Student: A loop methionine sits among the aromatic and aliphatic side chains of this site on phosphatidylserine decarboxylase proenzyme. The target reads: MRRTLYRLMIELTNGRFTSYILRKFAQSRLSSIIIPSYAKVFQINQDEMEKGLKEYRTLHELFTRKLKEGKRSIDTDASSIVSPVDGVFADHGPIEETKTFDIKGKRYSIVDMLGNEERAQRYAGGTYMVIYLSPSHYHRIHSPLSGSVTERFVLGRKSYPVNAAGMEYGKEPLSKNYRSVTEVNSDGEHMALVKVGAMFVNSIELLHERDTVQKGEEMAYFTFGSTVVLLFEKDMIEVVQELKSGQELRLGEKIATRLAHK

The starting minibinder, 88 residues long, reads: SKKELFKALYEDSKKQMSRLVSLADRLDEVEDSGDEEEKEELERQLDATIGRLKLNFYAAVLNPMDDDNEEQSKVLFYFFHMFFSVSQ

Predicted starting complex, target first:
């Protein structure tokens, strides 16, 4: 695709008003006419859906679909940290002491991502993990670990795509897009679950109102083309060594091991 | 009528997308040559074209659903296939 044309097409979908209109449409019954085309284009796995394709009345209902019971298993090992979503594993690596990380040749500031220095300091020297959700994936978000929810907040106003092209040609989507952050304190160490929205940016629906969360518990959902960024404190985890960029992840599978405290 | 409105929106949207492609190609050519005055004019025309496409999309989305409005569906399919191509 031509570089200039792609950037201009991104601008067609970008912005708070355009995202509002797209969201309103996706929640309207008029959007039902798009459902067959959407399912075909993105090759949605209909066998695992709780409902048949014709039972969804809006595009929003399809995006936020539940799965049939037993279609995802949560790893029960006490030290396991599990994937919060279905998706494609993008990358993992160190968070620099300067509170930055690099992904796909782009540098991101966790000060910008989390909105202030005090929040970001907690994760200096830690580990990041990034998981991309395509429009084909199940979009409900589950907790990677058990703990206490210490903070919830929302930042950003942009809706750049968060796929590979959006990461390359967009303007810092992981730190500029609409995003919801949930911080969890697990046995004295914190994880940030950063839910980054894209096209059809929505209020990320918090399904969980309690102060505590259990590993695998459903917390929220997205509606279209999203990315999850996980941030962990220094020495908190070790990422599973077999995990490769581009690998498909299923909700609940082990992605990291919680390191023993001394 | 709403049928005539959506037929016009569909045709205009195709026209504006074709114009957008042409202007983008021309902007790429001018970027190489460094003609700043032509570049600025092309950027103004691109902004106007994007704005008109957005208005056409808003018009298609914000109208109430009609049981037999095939023409509204054509406009909506056109825009959503375009958006799908960006999201992949």
């Amino acid at each position: 695709m031509r570089r200039t044309l792609y950037r201009l097409m991104i601008e067609l979908t970008n912005g708070r008003f355009t995202s509002y209109i797209l969201r309103k449409f996706a929640q309207s019954r008029l959007s039902s006419i798009i459902i067959p085309s959407y399912a075909k284009v993105f090759q949605i796995n209909q066998d695992e859906m709780e409902k048949g394709l014709k039972e969804y009345r809006t595009l929003h209902e399809l995006f936020t679909r539940k799965l049939k019971e037993g279609k995802r298993s949560i790893d029960t090992d006490a030290s396991s940290i599990v994937s919060p979503v279905d998706g494609v594993f993008a990358d993992h690596g160190p968070i620099e002491e300067t509170k930055t990380f690099d992904i796909k040749g782009k540098r991101y500031s966790i000060v910008d991502m989390l909105g202030n220095e005090e929040r970001a300091q907690r994760y200096a020297g830690g580990t990041y993990m990034v998981i991309y959700l395509s429009p084909s994936h199940y979009h409900r978000i589950h907790s990677p670990l058990s703990g206490s929810v210490t903070e919830r907040f929302v930042l950003g106003r942009k809706s750049y795509p968060v796929n590979a092209a959006g990461m390359e040609y967009g303007k810092e989507p992981l730190s500029k897009n609409y995003r919801s952050v949930t911080e969890v304190n697990s046995d004295g160490e914190h994880m940030a679950l950063v839910k980054v929205g894209a096209m059809f940016v929505n209020s990320i629906e918090l399904l969980h109102e309690r102060d505590t969360v259990q590993k695998g518990e459903e917390m929220a959902y997205f509606t279209f083309g999203s990315t999850v960024v996980l941030l962990f404190e220094k020495d908190m985890i070790e990422v599973v060594q077999e995990l490769k960029s581009g690998q498909e992840l299923r909700l609940g599978e082990k992605i990291a091991t919680r390191l023993a405290h001394k | 009528s709403k049928k005539e409105l959506f037929k016009a929106l569909y045709e205009d949207s195709k026209k504006q997308m074709s114009r957008l492609v042409s202007l983008a190609d021309r902007l790429d050519e001018v970027e190489d040559s460094g003609d700043e005055e032509e570049k600025e004019e092309l950027e103004r025309q691109l902004d106007a074209t994007i704005g008109r496409l957005k208005l056409n999309f808003y018009a298609a989305v914000l109208n109430p659903m009609d049981d037999d409005n095939e023409e509204q569906s054509k406009v909506l399919f056109y825009f959503f296939h375009m958006f799908f191509s960006v999201s992949q």

Tutor: Bear in mind that every structure and binding effect we discuss is computed, not measured.

Student: The first step puts tryptophan in place of the binder's Tyr58, which lies against target Phe17 and Ile21 and hydrogen-bonds to Thr18, and threonine in place of Ser73, which grazes target Ile33. Would that make the binder better?

Tutor: Probably not; it looks worse. No reliable pose emerges, so neither change can be singled out. The parent sequence, our best so far, remains the starting one.

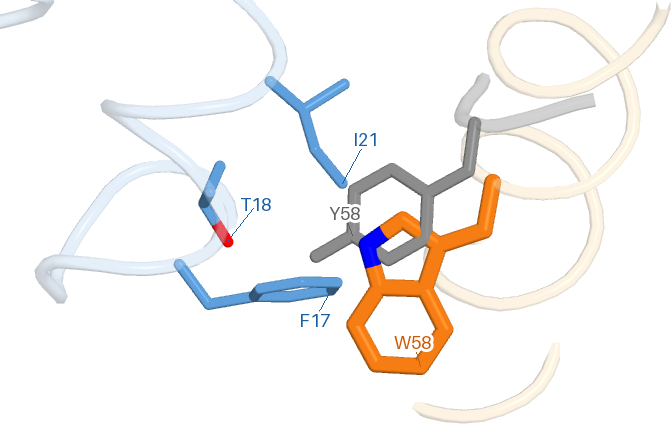
Tryptophan (orange) in place of Tyr58 (gray), with target Phe17, Thr18 and Ile21 (blue). Throughout, dashed lines are the polar contacts of just the one model drawn; some don't hold up in repeat predictions, and the text doesn't count them.

Student: Binder Asp25 brushes target Arg2, while binder Phe83 rests on target Thr13, Leu22 and Met199. Does tyrosine in place of Asp25, with serine in place of Phe83, improve recognition?

Tutor: No, predicted recognition worsens, and the pose is uncertain. Serine may leave a hydrophobic hollow empty, though the tyrosine could also be responsible.

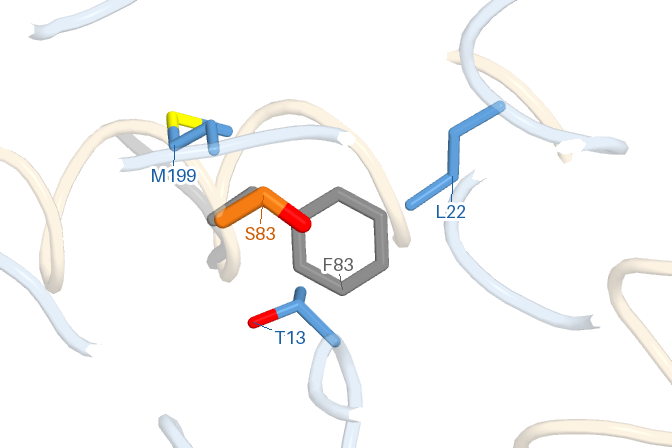
Serine in place of Phe83, with target Thr13, Leu22 and Met199.

Student: Judge isoleucine in place of that same Phe83, with glutamine in place of Leu62, which touches target Ile21. Does binding drop?

Tutor: Yes, it is predicted to drop, with no dependable structure to inspect. Both variants lacking Phe83 fare worse, suggesting its ring matters, but neither isolates it.

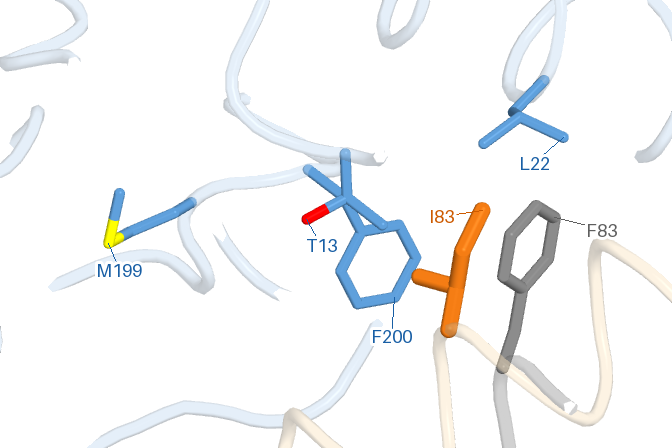
Isoleucine in place of Phe83, with target Thr13, Leu22, Met199 and Phe200.

Student: Ser87, ending the binder's third helix, touches target Phe224 and makes a backbone hydrogen bond to target Asn163. Can you tell me whether tyrosine in place of Ser87 damages the interface?

Tutor: No, it likely benefits binding greatly. The tyrosine reaches target Phe42, Pro135, Pro161, Ala198, Met199 and Phe224, and hydrogen-bonds to the backbone of Met199. Binder Gln88 trades its bond to target Asn163 for contact with Val41. The ring probably fills a hydrophobic pocket that serine leaves vacant. This becomes the parent sequence.

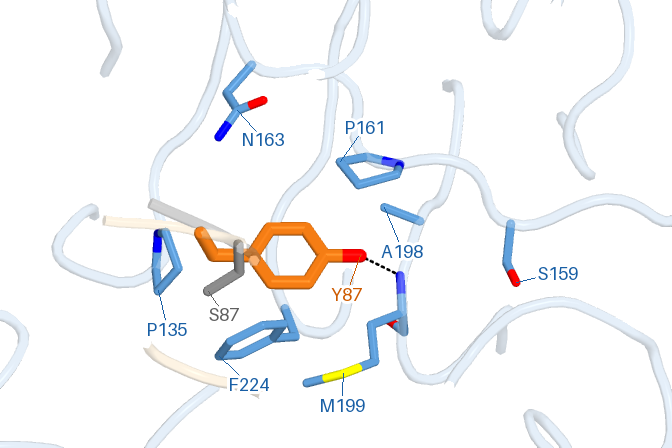
Tyrosine in place of Ser87, with target Pro135, Pro161, Asn163, Ala198, Met199 and Phe224.

Student: Phe57, in the binder's second helix, leans on target Leu22. Would tryptophan in place of Phe57 make the binder better?

Tutor: Probably not; it looks unchanged. Tryptophan keeps target Leu22, adds Thr18 and Ile21, and hydrogen-bonds to the backbone of Leu12. These extra contacts bring no evident gain, so phenylalanine stays.

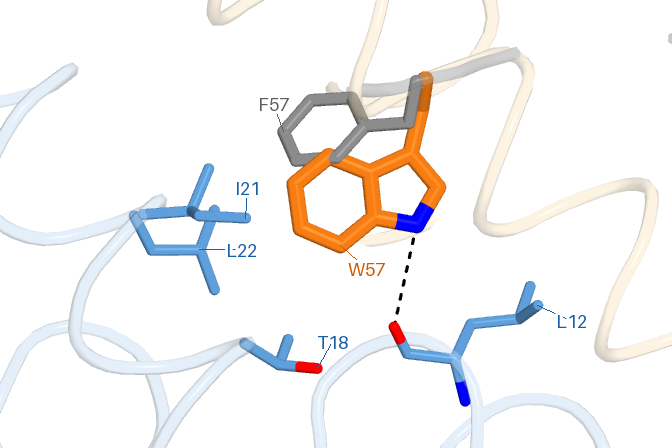
Tryptophan in place of Phe57, with target Leu12, Thr18, Ile21 and Leu22.

Student: Binder Lys54 lies along target Leu12 and hydrogen-bonds to the backbone of target Glu11. Does threonine in place of Lys54 improve recognition?

Tutor: No, predicted recognition worsens sharply. There is no trustworthy pose, but short, branched threonine presumably cannot match lysine's reach, and it suits a helix less well.

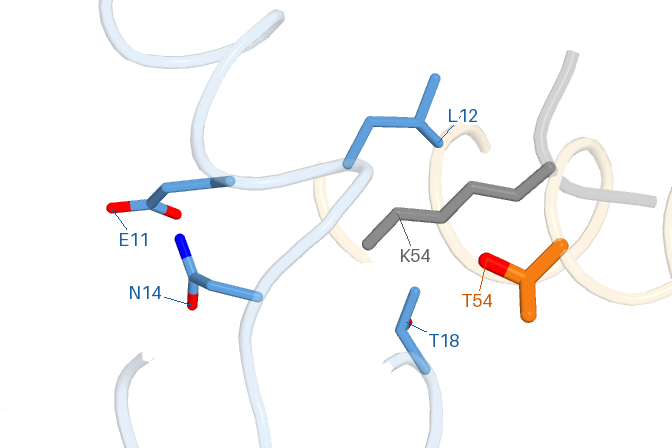
Threonine in place of Lys54, with target Glu11, Leu12, Asn14 and Thr18.

Student: In the parent sequence, His81 only skims target Ser37 and Val41. Judge leucine in place of His81: does binding drop?

Tutor: Yes, modelled binding drops. Leucine finds target Phe42, and binder Asn69, Gln72 and Ser73 engage target Ile33. However, binder Lys54 loses its bond to target Glu11, and binder Val61 and Leu62 leave target Ile21. Perhaps the third helix settles in at the second's expense.

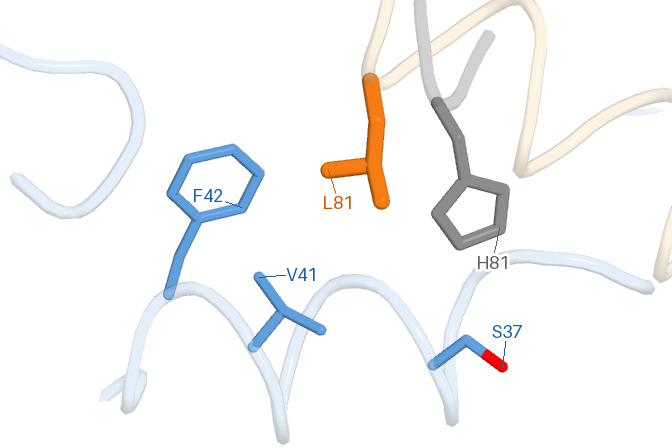
Leucine in place of His81, with target Ser37, Val41 and Phe42.

Student: Phe77, in the binder's third helix, sits against target Ile33 and Ile34. Can you tell me whether histidine in place of Phe77 damages the interface?

Tutor: No, it likely benefits binding. Histidine keeps both isoleucines and hydrogen-bonds to the backbone of target Ile33. A compact ring with a polar partner may outweigh the contacts that binder Ile50, Val61 and Val86 lose with target Leu8, Ile21 and Met9, respectively. His77 joins Tyr87 in the parent sequence.

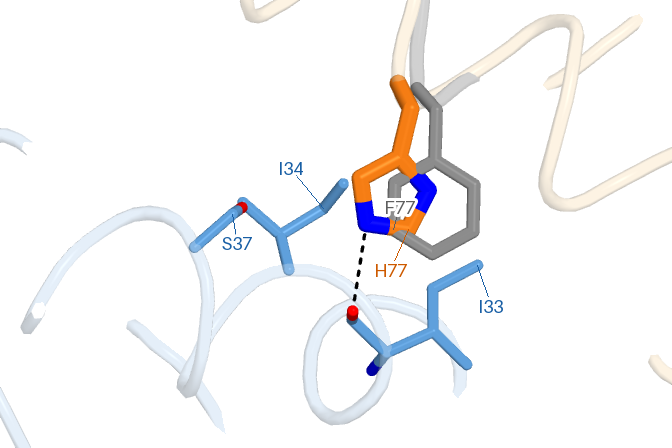
Histidine in place of Phe77, with target Ile33, Ile34 and Ser37.

Student: Binder Asp28 hydrogen-bonds to target Thr4, and binder Phe80 nestles among target Leu22, Phe25, Ile34 and Phe200. Would lysine in place of Asp28, with isoleucine in place of Phe80, make the binder better?

Tutor: Probably not; it looks worse. Lysine finds no lasting partner, and isoleucine retains only target Phe25 and Ile34. Binder Phe83 and Phe84 also lose contacts, though Ile50 and Phe57 gain some. The charge reversal, the missing ring or both could be responsible.

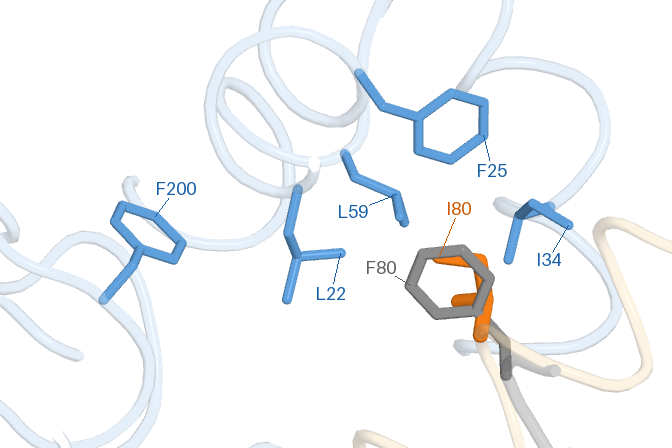
Isoleucine in place of Phe80, with target Leu22, Phe25, Ile34 and Phe200.

Student: Binder His77 touches target Ile33 and Ile34 and bonds to the former's backbone. Does tryptophan in place of His77 improve recognition?

Tutor: No, computed recognition is far worse. Tryptophan keeps only target Ile34, and binder Tyr87 loses target Ala198. Tryptophan can donate a hydrogen bond too, but its bulk probably prevents the fit histidine achieves.

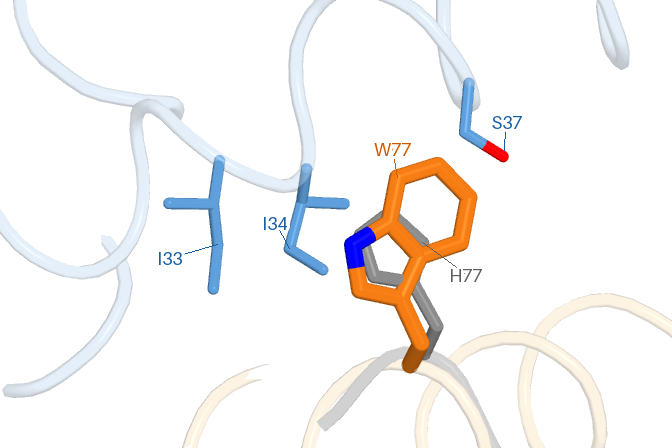
Tryptophan in place of His77, with target Ile33, Ile34 and Ser37.

Student: Binder Leu62 now just grazes target Ile21, while binder Leu76 covers target Phe25, Leu30 and Ile33. Judge histidine in place of Leu62, with proline in place of Leu76: does binding drop?

Tutor: Yes, predicted binding drops steeply, and no convincing pose results. Proline lacks the backbone hydrogen a helix needs and may disrupt the third helix, although histidine's share is unknown.

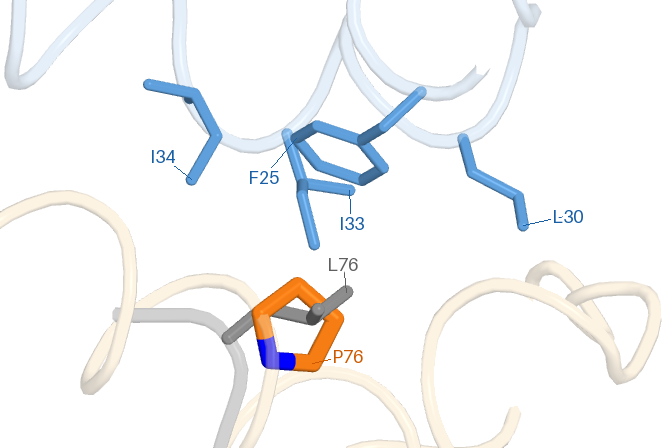
Proline in place of Leu76, with target Phe25, Leu30, Ile33 and Ile34.

Student: Binder Ile50 lightly brushes target Leu8, Glu11 and Leu12. Can you tell me whether methionine in place of Ile50 damages the interface?

Tutor: No, binding likely holds. Methionine settles more firmly on those residues, and binder Val61 and Val86 regain contacts, but binder Lys54 loses its bond to target Glu11. The effects may cancel, and isoleucine stays.

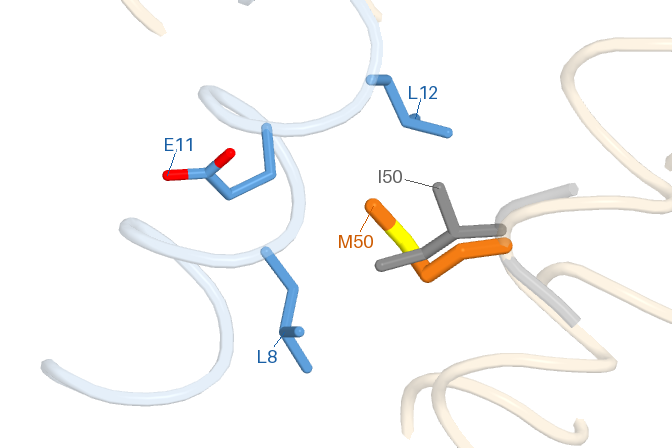
Methionine in place of Ile50, with target Leu8, Glu11 and Leu12.

Student: Binder Leu46 rests on target Leu8, and binder Ser85 hardly reaches target Met1 and Met9. Would isoleucine in place of Leu46, with alanine in place of Ser85, make the binder better?

Tutor: Probably not; it looks unchanged. Isoleucine still meets target Leu8, and alanine has no stable contact. Binder Val86 gains target Met9 while binder Phe84 loses target Phe224. Both changes seem mild, and neither is kept.

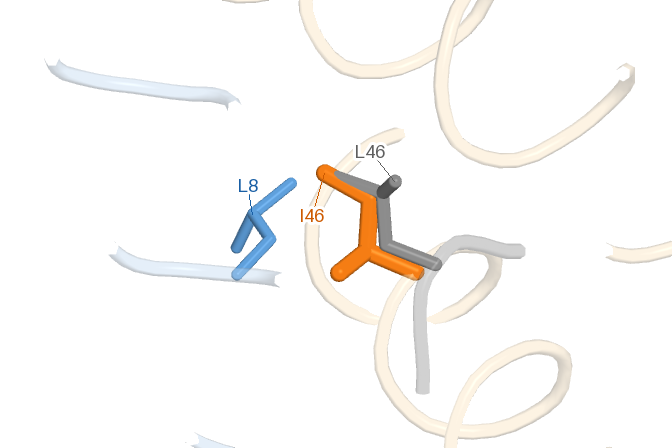
Isoleucine in place of Leu46, with target Leu8.

Student: Val21, in the binder's first helix, touches target Leu5. Does isoleucine in place of Val21 improve recognition?

Tutor: No; predicted recognition is unaffected. Isoleucine meets the same leucine, so its extra carbon apparently adds little. Valine stays.

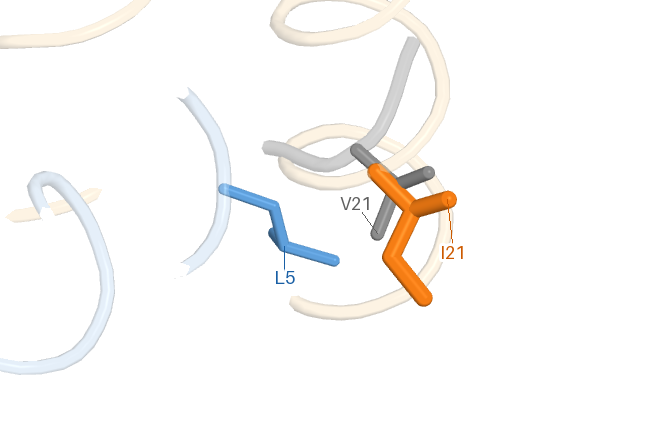
Isoleucine in place of Val21, with target Leu5.

Student: Judge arginine in place of Leu46, the neighbor of target Leu8. Does binding drop?

Tutor: No, it is expected to hold steady. Arginine still contacts that leucine, plausibly through its hydrocarbon stem, and binder Ala24 and Met82 pick up target Thr4 and Leu12, respectively. The parent sequence stands.

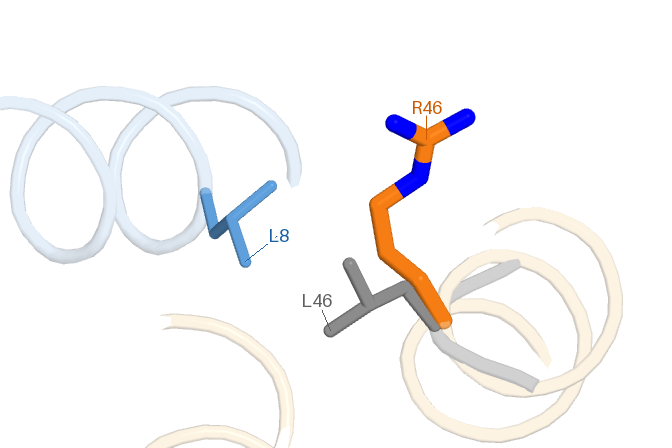
Arginine in place of Leu46, with target Leu8.

Student: Take alanine in place of Leu46, beside target Leu8, and isoleucine in place of Asp68, a binder loop residue without a regular target partner. Can you tell me whether that damages the interface?

Tutor: No, it likely benefits binding. Alanine still touches target Leu8, and isoleucine lies on target Leu30 and Ile33, while binder Met65 leaves that Leu30. Binder Ala24 and Leu27 gain target Thr4, and binder Ile50 gains target Leu8. The loop may cover a greasy patch, or alanine may allow a closer approach; their contributions cannot be separated. Both enter the parent sequence.

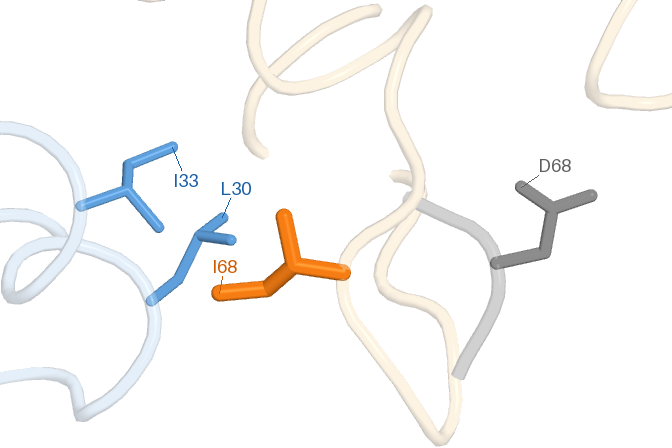
Isoleucine in place of Asp68, with target Leu30 and Ile33 and the old binder laid onto the new pose.

Student: Which design is best overall?

Tutor: The one carrying Ala46, Ile68, His77 and Tyr87, predicted to bind far better than the start, with a confidently modelled interface: SKKELFKALYEDSKKQMSRLVSLADRLDEVEDSGDEEEKEELERQADATIGRLKLNFYAAVLNPMDDINEEQSKVLHYFFHMFFSVYQ

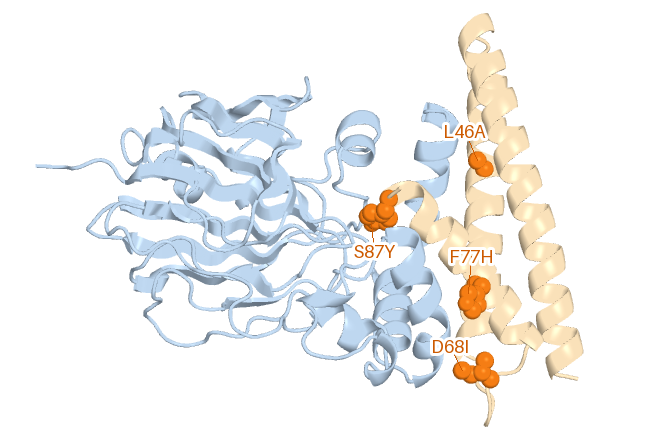
The whole final complex, target pale blue and binder pale orange, with side chains that differ from the start as orange spheres.

Student: So what does this target want from a binder?

Tutor: The predictions favor hydrophobic coverage, supported by hydrogen bonds to the target's backbone. The clearest preferences on the binder are tyrosine at 87 for the pocket around target Met199, compact histidine at 77 beside target Ile33, and long lysine at 54 across target Leu12.

Paired changes suggest, less firmly, keeping the binder's aromatic Tyr58, Phe80 and Phe83, along with Leu76 and Asp28, and combining a small residue at 46 with a hydrophobic one at 68. Binder positions 21, 50 and 57 tolerate the other hydrophobic residues tried, without predicted gain.

The predictions argue against tryptophan at 77, threonine at 54, leucine at 81 and, probably, proline within the third helix.